The target was ribosomal RNA small subunit methyltransferase A from Lygus hesperus.

Target sequence: MTYRHLLFMQQRLMAQLRLGYKDKFSLYVDKKRHVIDCTALCMSCNRLEQETLGHFILLCPIYKPYRLHYLQRFVPESCTIPAERVDSTMLDLLNCSDDLDKVAAICRYVRSALRLRSFSLNE

Starting minibinder sequence: GLEEKAKRVIKKINSENPNLFERAVLLFMKVSGRSSPEEEAELSRLILELGPEGFEKLEEVYFEVLNQ

Predicted starting complex, target first:
Amino acid sequence: MTYRHLLFMQQRLMAQLRLGYKDKFSLYVDKKRHVIDCTALCMSCNRLEQETLGHFILLCPIYKPYRLHYLQRFVPESCTIPAERVDSTMLDLLNCSDDLDKVAAICRYVRSALRLRSFSLNE
Amino acid sequence: GLEEKAKRVIKKINSENPNLFERAVLLFMKVSGRSSPEEEAELSRLILELGPEGFEKLEEVYFEVLNQ
């Protein structure tokens, strides 16, 4: 896999994340389409929260170890994110087109979290 | 339970640092549930010490435990 191919795949994933539909969002990772229904509760955790993009990336406790590993330097876990700031925090995180390291970190988080999500839903 | 499953998987997957690796795996599993800020900081430190290859092995163990 060439460097330019990897960068293209990461930028495509970033574009998908920025689309942020209220009802459903689709992410393509590892040649697989993942569809998340934002009107449904997250079935991975016990918080009884809708599985929005903000929940998936910033809040869901199931993915916390991945946030600590990939996202800590951008959104520290020690910072509590109040509900009214989740959307703005997501916008700030995703505003990173010229920061290749940040793009890679976000894409690696999403890949790891989706892999775990797919595993959890199939049990 | 889960700790016993993890220890079996760790024995199957050889590790260069077995005590460090076992601690990291157990904290990784716990942090997604009930964890303290101290436990989260310790996990972050252990993941850094393991490095990228060690983290990949940690994930392998985690998914193997979930598969049992």

All structures and binding changes described here were computed, and none was observed in an experiment.

The first mutant, p.Phe28Ile/p.Ser32Leu, was flagged as probably looser than the template, which was then the starting design. Both replacements put branched aliphatic side chains on binder helix 2, one for an aromatic ring and one for a small hydroxyl group. Neither design could be placed reliably on the target, so no contacts explained the difference.

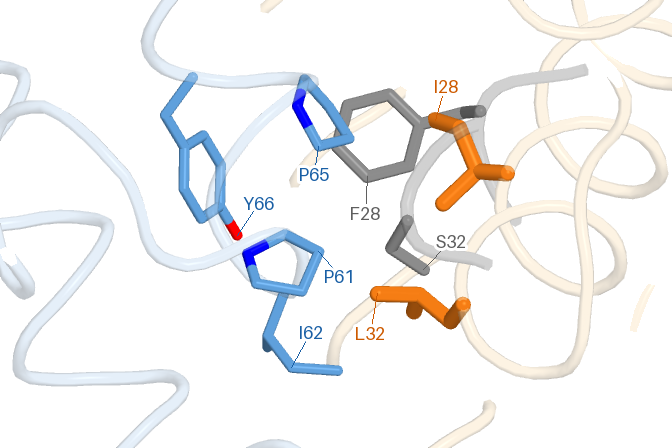
Binder replacements p.Phe28Ile/p.Ser32Leu near target Pro61, Ile62, Pro65 and Tyr66, with old side chains in gray, new ones in orange and target residues in blue. Here and below, any dashes link polar atoms that lie close in one sampled model; the discussion ignores those that don't recur across predictions.

Versus the template, p.Ile47Phe was predicted to bind far better. With isoleucine at this helix 3 position the binder had no well-defined placement; with phenylalanine it settled, the ring resting against target Pro65, Leu68 and His69. A broad aromatic face suits proline and histidine rings, and probably supplied an anchor that isoleucine could not. This mutant became the template.

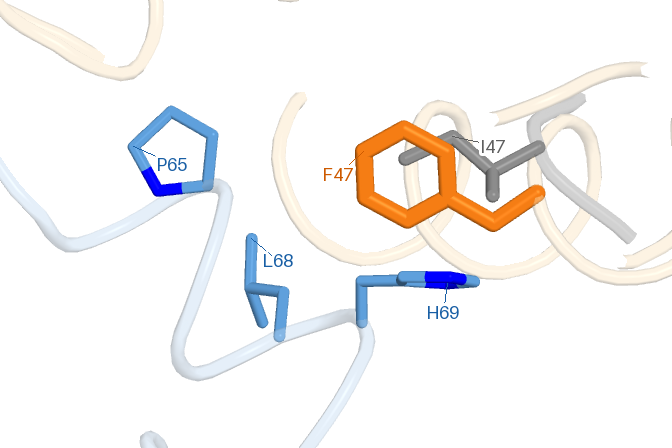
Binder replacement p.Ile47Phe with target Pro65, Leu68 and His69.

If tested, p.Leu43Phe would be expected to come out far behind the template. Binder Leu43, one turn from Phe47, had only grazed target Pro65 and Leu68, yet with phenylalanine there the complex could no longer be modelled reliably. The light contact evidently did not mean spare room, and the rigid ring may have crowded the interface.

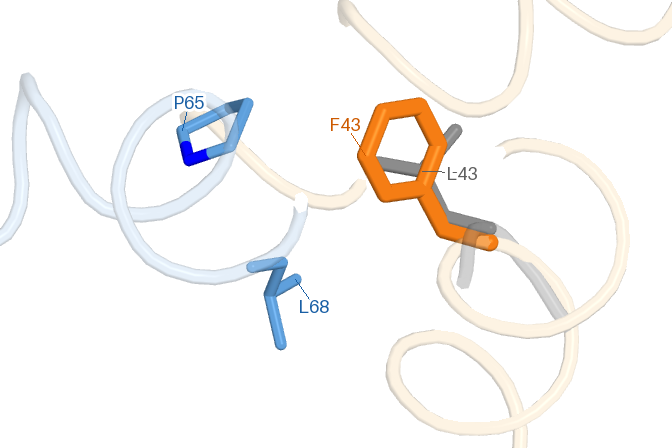
Binder replacement p.Leu43Phe, overlaid on the template's pose, with target Pro65 and Leu68.

The predicted affinity of p.Phe47Tyr/p.Phe63Gln was seemingly far lower than the template's. Binder Phe47 had covered target Pro65, Leu68 and His69, while Phe63 on helix 4 had lain against target Arg115, Leu116 and Phe119. The mutant had no dependable binding position. Burying a new hydroxyl or trading a ring for a polar amide could each have been costly, and their effects could not be separated.

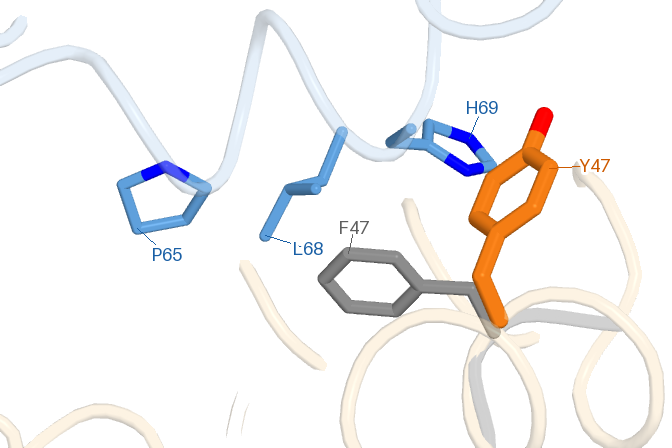
Binder replacement p.Phe47Tyr, overlaid on the template's pose, with target Pro65, Leu68 and His69.

Binding was computed for p.Glu60Pro/p.Leu66Ile, which hurt it badly. In the template's helix 4, Glu60 had formed a salt bridge with target Arg115, and Leu66 had leaned on target Phe119. The mutant's placement was uncertain. Proline removes the charge and a backbone hydrogen-bond donor, so it may have distorted the helix, though the beta-branched isoleucine could also have contributed.

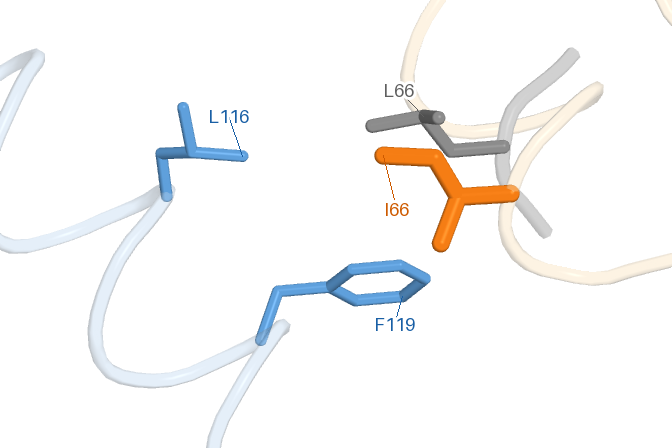
Binder replacement p.Leu66Ile with target Leu116 and Phe119.

A note on p.Phe28His/p.Leu43Asp: it greatly weakened predicted affinity. Binder Phe28 had sat against target Pro65 and Tyr66, and Leu43 had brushed target Pro65 and Leu68. Again no trustworthy complex emerged. Both replacements brought polar groups to a largely nonpolar surface, where shedding their water would probably have gone unrewarded.

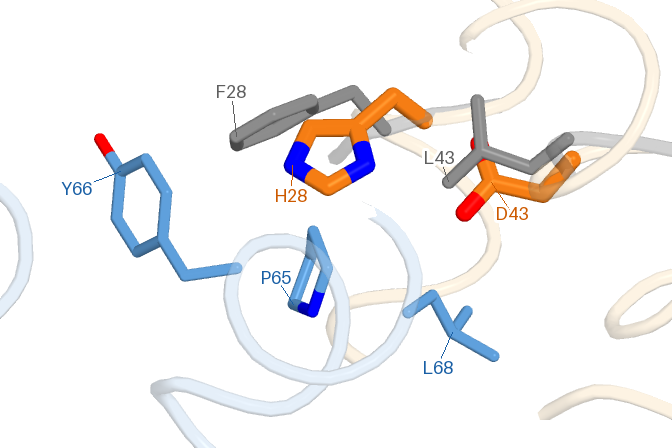
Binder replacements p.Phe28His/p.Leu43Asp, overlaid on the template's pose, with target Pro65, Tyr66 and Leu68.

The mutant p.Glu40Asp/p.Leu48Glu was flagged as probably tighter than the template. On binder helix 3, Asp40 kept the salt bridge to target Lys64 and the contact with target Leu68 that Glu40 had made, though it no longer lay along the lysine. Position 48 had no consistent target contact as leucine or glutamate. Elsewhere, binder Ser35 gained a hydrogen bond to target Lys64, and binder Glu60 lost its bridge to target Arg115. The shorter acid may have held the lysine where the serine could reach it, but neither replacement was tried alone. Both were carried forward in the new template.

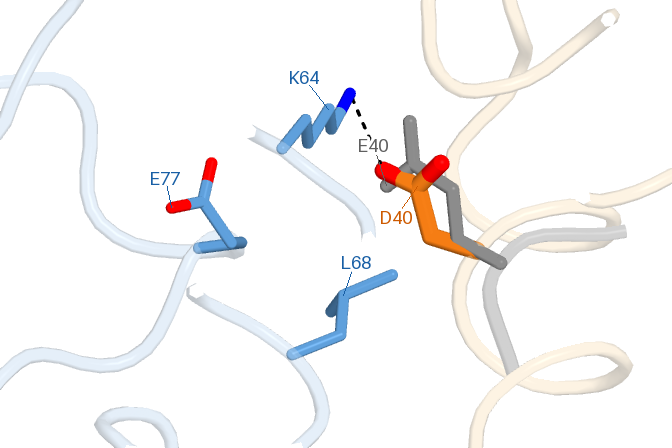
Binder replacement p.Glu40Asp with target Lys64, Leu68 and Glu77.

Versus this template, p.Leu2Arg/p.Ser32Val was predicted to bind worse. Binder position 2, on helix 1, made no lasting target contact either way. Binder Ser32 had hydrogen-bonded to the backbone of target Ile62 and nestled against Ile62 and Pro65, whereas valine, lacking a hydroxyl, only skimmed Ile62. Neighbouring binder Val31 also lost contact with target Lys64 and Pro65. Helix 2 seemed to have loosened its hold, and the return of the bridge from binder Glu60 to target Arg115 did not compensate.

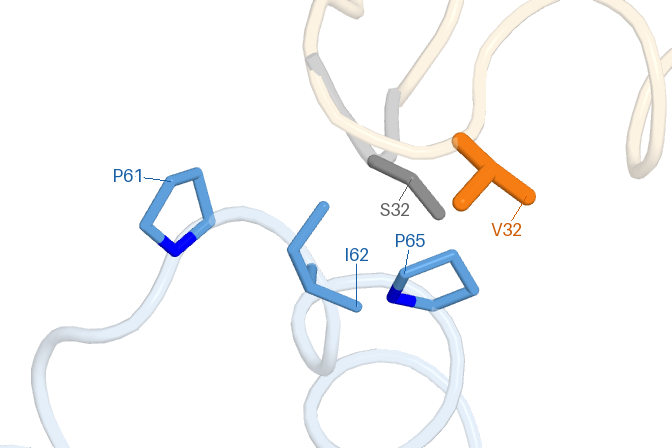
Binder replacement p.Ser32Val with target Pro61, Ile62 and Pro65.

If tested, p.Ser32Leu/p.Leu43Glu would be expected to fall far behind the template. Binder Ser32 had supplied the hydrogen bond to the target's Ile62 backbone, and binder Leu43 now rested on target Pro65. The mutant could not be positioned with any certainty. Leucine was plausibly too bulky for the serine's niche, and glutamate poorly suited to a proline ring, but either might have dominated.

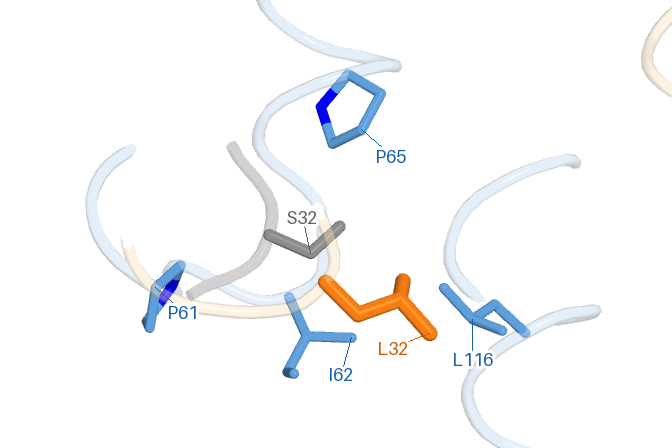
Binder replacement p.Ser32Leu with target Pro61, Ile62, Pro65 and Leu116.

The modelled affinity of p.Gly33Thr/p.Leu66Phe appeared lower than the template's. Binder Thr33, at the end of helix 2, made the same glancing contact with target Pro61 as glycine had, and binder Phe66 lay against target Phe119 as leucine had. The added bulk found no new partners, and the contacts did not explain the decline.

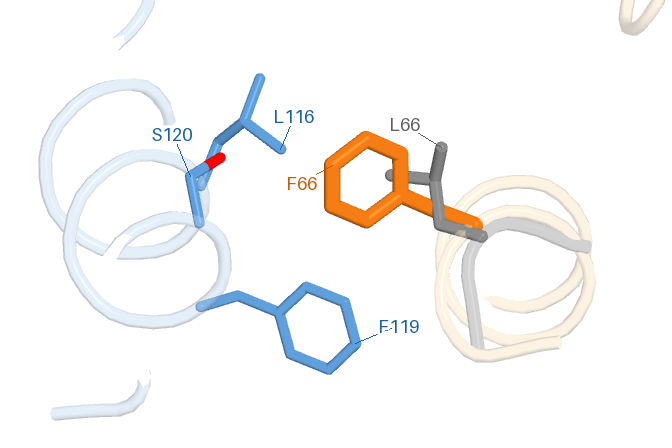
Binder replacement p.Leu66Phe with target Leu116, Phe119 and Ser120.

Binding was computed for p.Glu59Asp, which neither helped nor hurt it appreciably. Glu59, on binder helix 4, had both hydrogen-bonded to and lain against target Tyr66. Aspartate preserved that arrangement and added a salt bridge to target Arg115, without a net gain. Either acid seemed to serve, and the template kept glutamate.

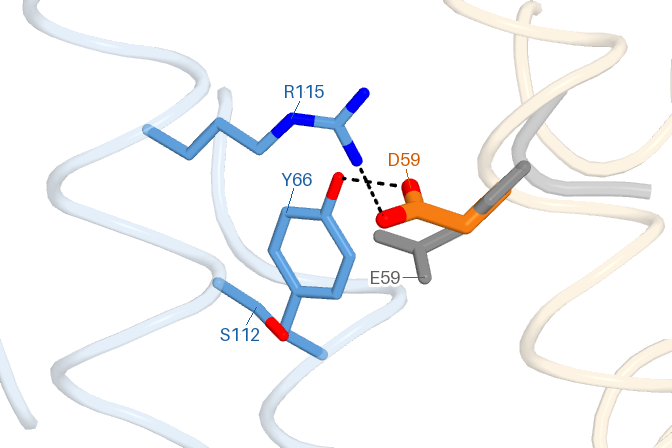
Binder replacement p.Glu59Asp with target Tyr66, Ser112 and Arg115.

A note on p.Ser32Val alone: it weakened predicted affinity. This time the binder's valine kept the serine's close contact with target Ile62 and Pro65, and binder Glu60 regained its bridge to target Arg115, but the hydrogen bond to the Ile62 backbone was gone. The small hydroxyl was therefore probably worth more here than extra nonpolar surface.

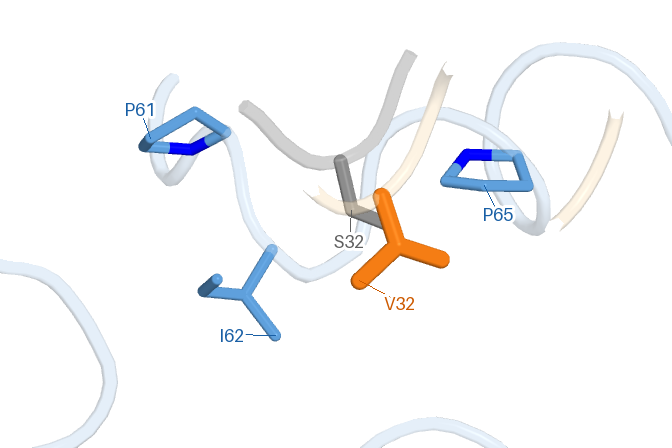
Binder replacement p.Ser32Val with target Pro61, Ile62 and Pro65.

The combination p.Ser32Val/p.Glu59Asp was flagged as probably indistinguishable from the template in binding. Binder Val32 again met target Ile62 and Pro65 without the backbone hydrogen bond, and binder Ser35 lost its bond to target Lys64. Binder Asp59 held target Tyr66 and bridged to Arg115. That bridge may have offset the valine's cost, although aspartate had brought no benefit by itself. The template was unchanged.

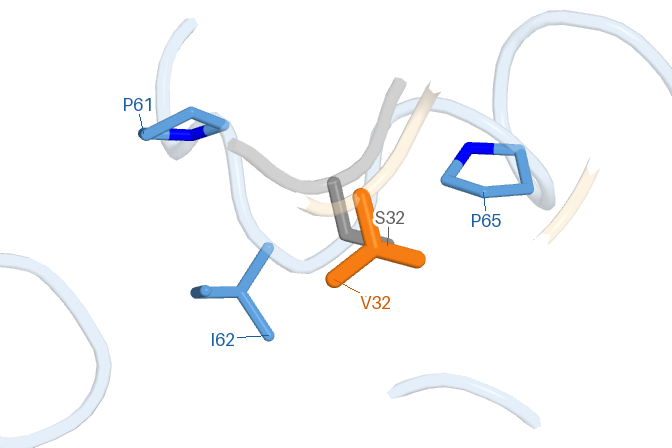
Binder replacement p.Ser32Val, from the double mutant, with target Pro61, Ile62 and Pro65.

Versus the template, p.Glu59Tyr was predicted to bind far worse. The binder's tyrosine gave up the hydrogen bond to target Tyr66, bonded to the Ile62 backbone instead, and touched target Ile62, Tyr66 and Leu116. The whole binder shifted. Its Phe47 reached target Tyr66, its Phe55 reached Pro65 and its Glu56 paired with Arg115, but its Phe28 left target Pro65 and Tyr66, and its Val31 left Lys64. The large, uncharged ring apparently won new contacts at the expense of helix 2's fit.

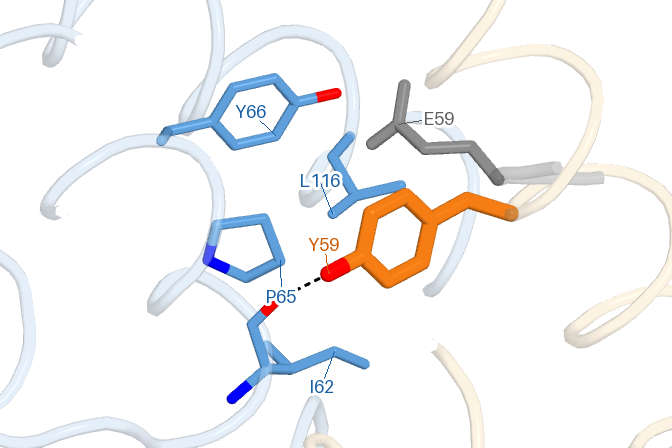
Binder replacement p.Glu59Tyr, with the template overlaid on the mutant's pose, beside target Ile62, Pro65, Tyr66 and Leu116.

If tested, p.Glu59Gln would be expected to finish far behind the template. The binder's glutamine retained both the hydrogen bond and the close contact with target Tyr66. Binder Glu60 bridged to target Arg115, while binder Ser32 lost its bond to the target's Ile62 backbone. These changes hardly accounted for so large a drop. Since both acids were tolerated and both neutral residues were not, negative charge at position 59 probably mattered, perhaps by strengthening the bond to Tyr66 or complementing nearby Arg115.

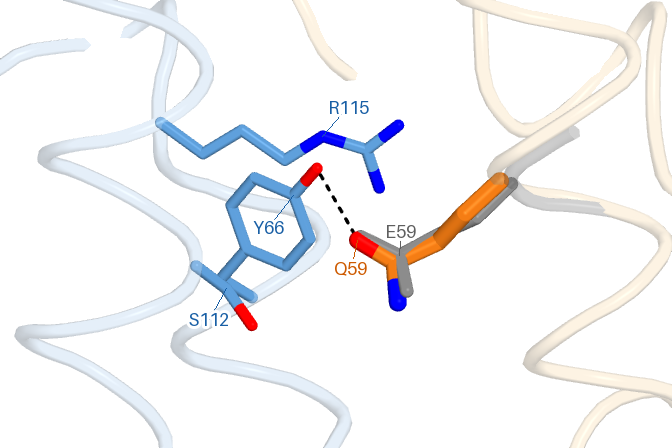
Binder replacement p.Glu59Gln with target Tyr66, Ser112 and Arg115.

The predicted affinity of p.Asp40Gln was seemingly lower than the template's. The binder's glutamine still touched target Leu68 but could not form the salt bridge with Lys64, and binder Ser35 lost its hydrogen bond to that lysine too. This suggested that the acid both paired with Lys64 and helped position it.

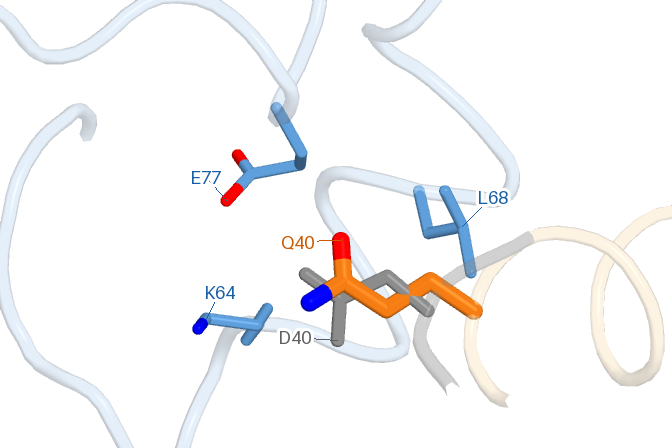
Binder replacement p.Asp40Gln with target Lys64, Leu68 and Glu77.

The best design overall was p.Glu40Asp/p.Ile47Phe/p.Leu48Glu, which had a confidently modelled interface and was predicted to bind far better than the starting design.

Final sequence: GLEEKAKRVIKKINSENPNLFERAVLLFMKVSGRSSPEEDAELSRLFEELGPEGFEKLEEVYFEVLNQ

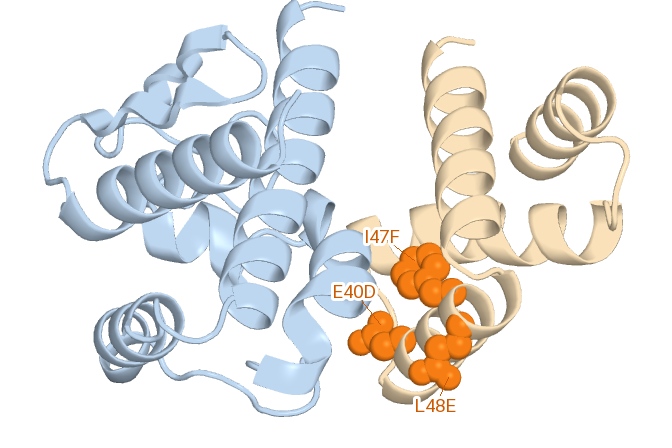
The whole final complex, with the target in pale blue, the binder in pale orange and side chains that differ from the start as orange spheres.

The predictions favored a binder that covered the target's helical surface with nonpolar side chains. Phenylalanine at binder position 47, against target Pro65 and His69, was the clearest single gain. Binder Phe28, Val31 and Leu43 also surrounded target Pro65, and binder Phe55 spanned target Tyr66, His69 and Tyr70. Binder Tyr62, Phe63, Leu66 and Asn67 covered the patch formed by target Arg115, Leu116 and Phe119. Of these, positions 31, 55, 62 and 67 were never varied.

Around that core, the predictions favored specific polar partners: an acid at binder position 40, with Ser35, for target Lys64; a small hydroxyl at 32 for the target's Ile62 backbone; and glutamate or aspartate at 59 for target Tyr66. They disfavored neutral residues at 40 or 59, valine alone at 32, and a ring at 43. On the weaker evidence of paired replacements, they also argued against polar substitutes at the nonpolar contacts and proline within helix 4. Extra salt bridges to target Arg115 were no assurance of better predicted binding.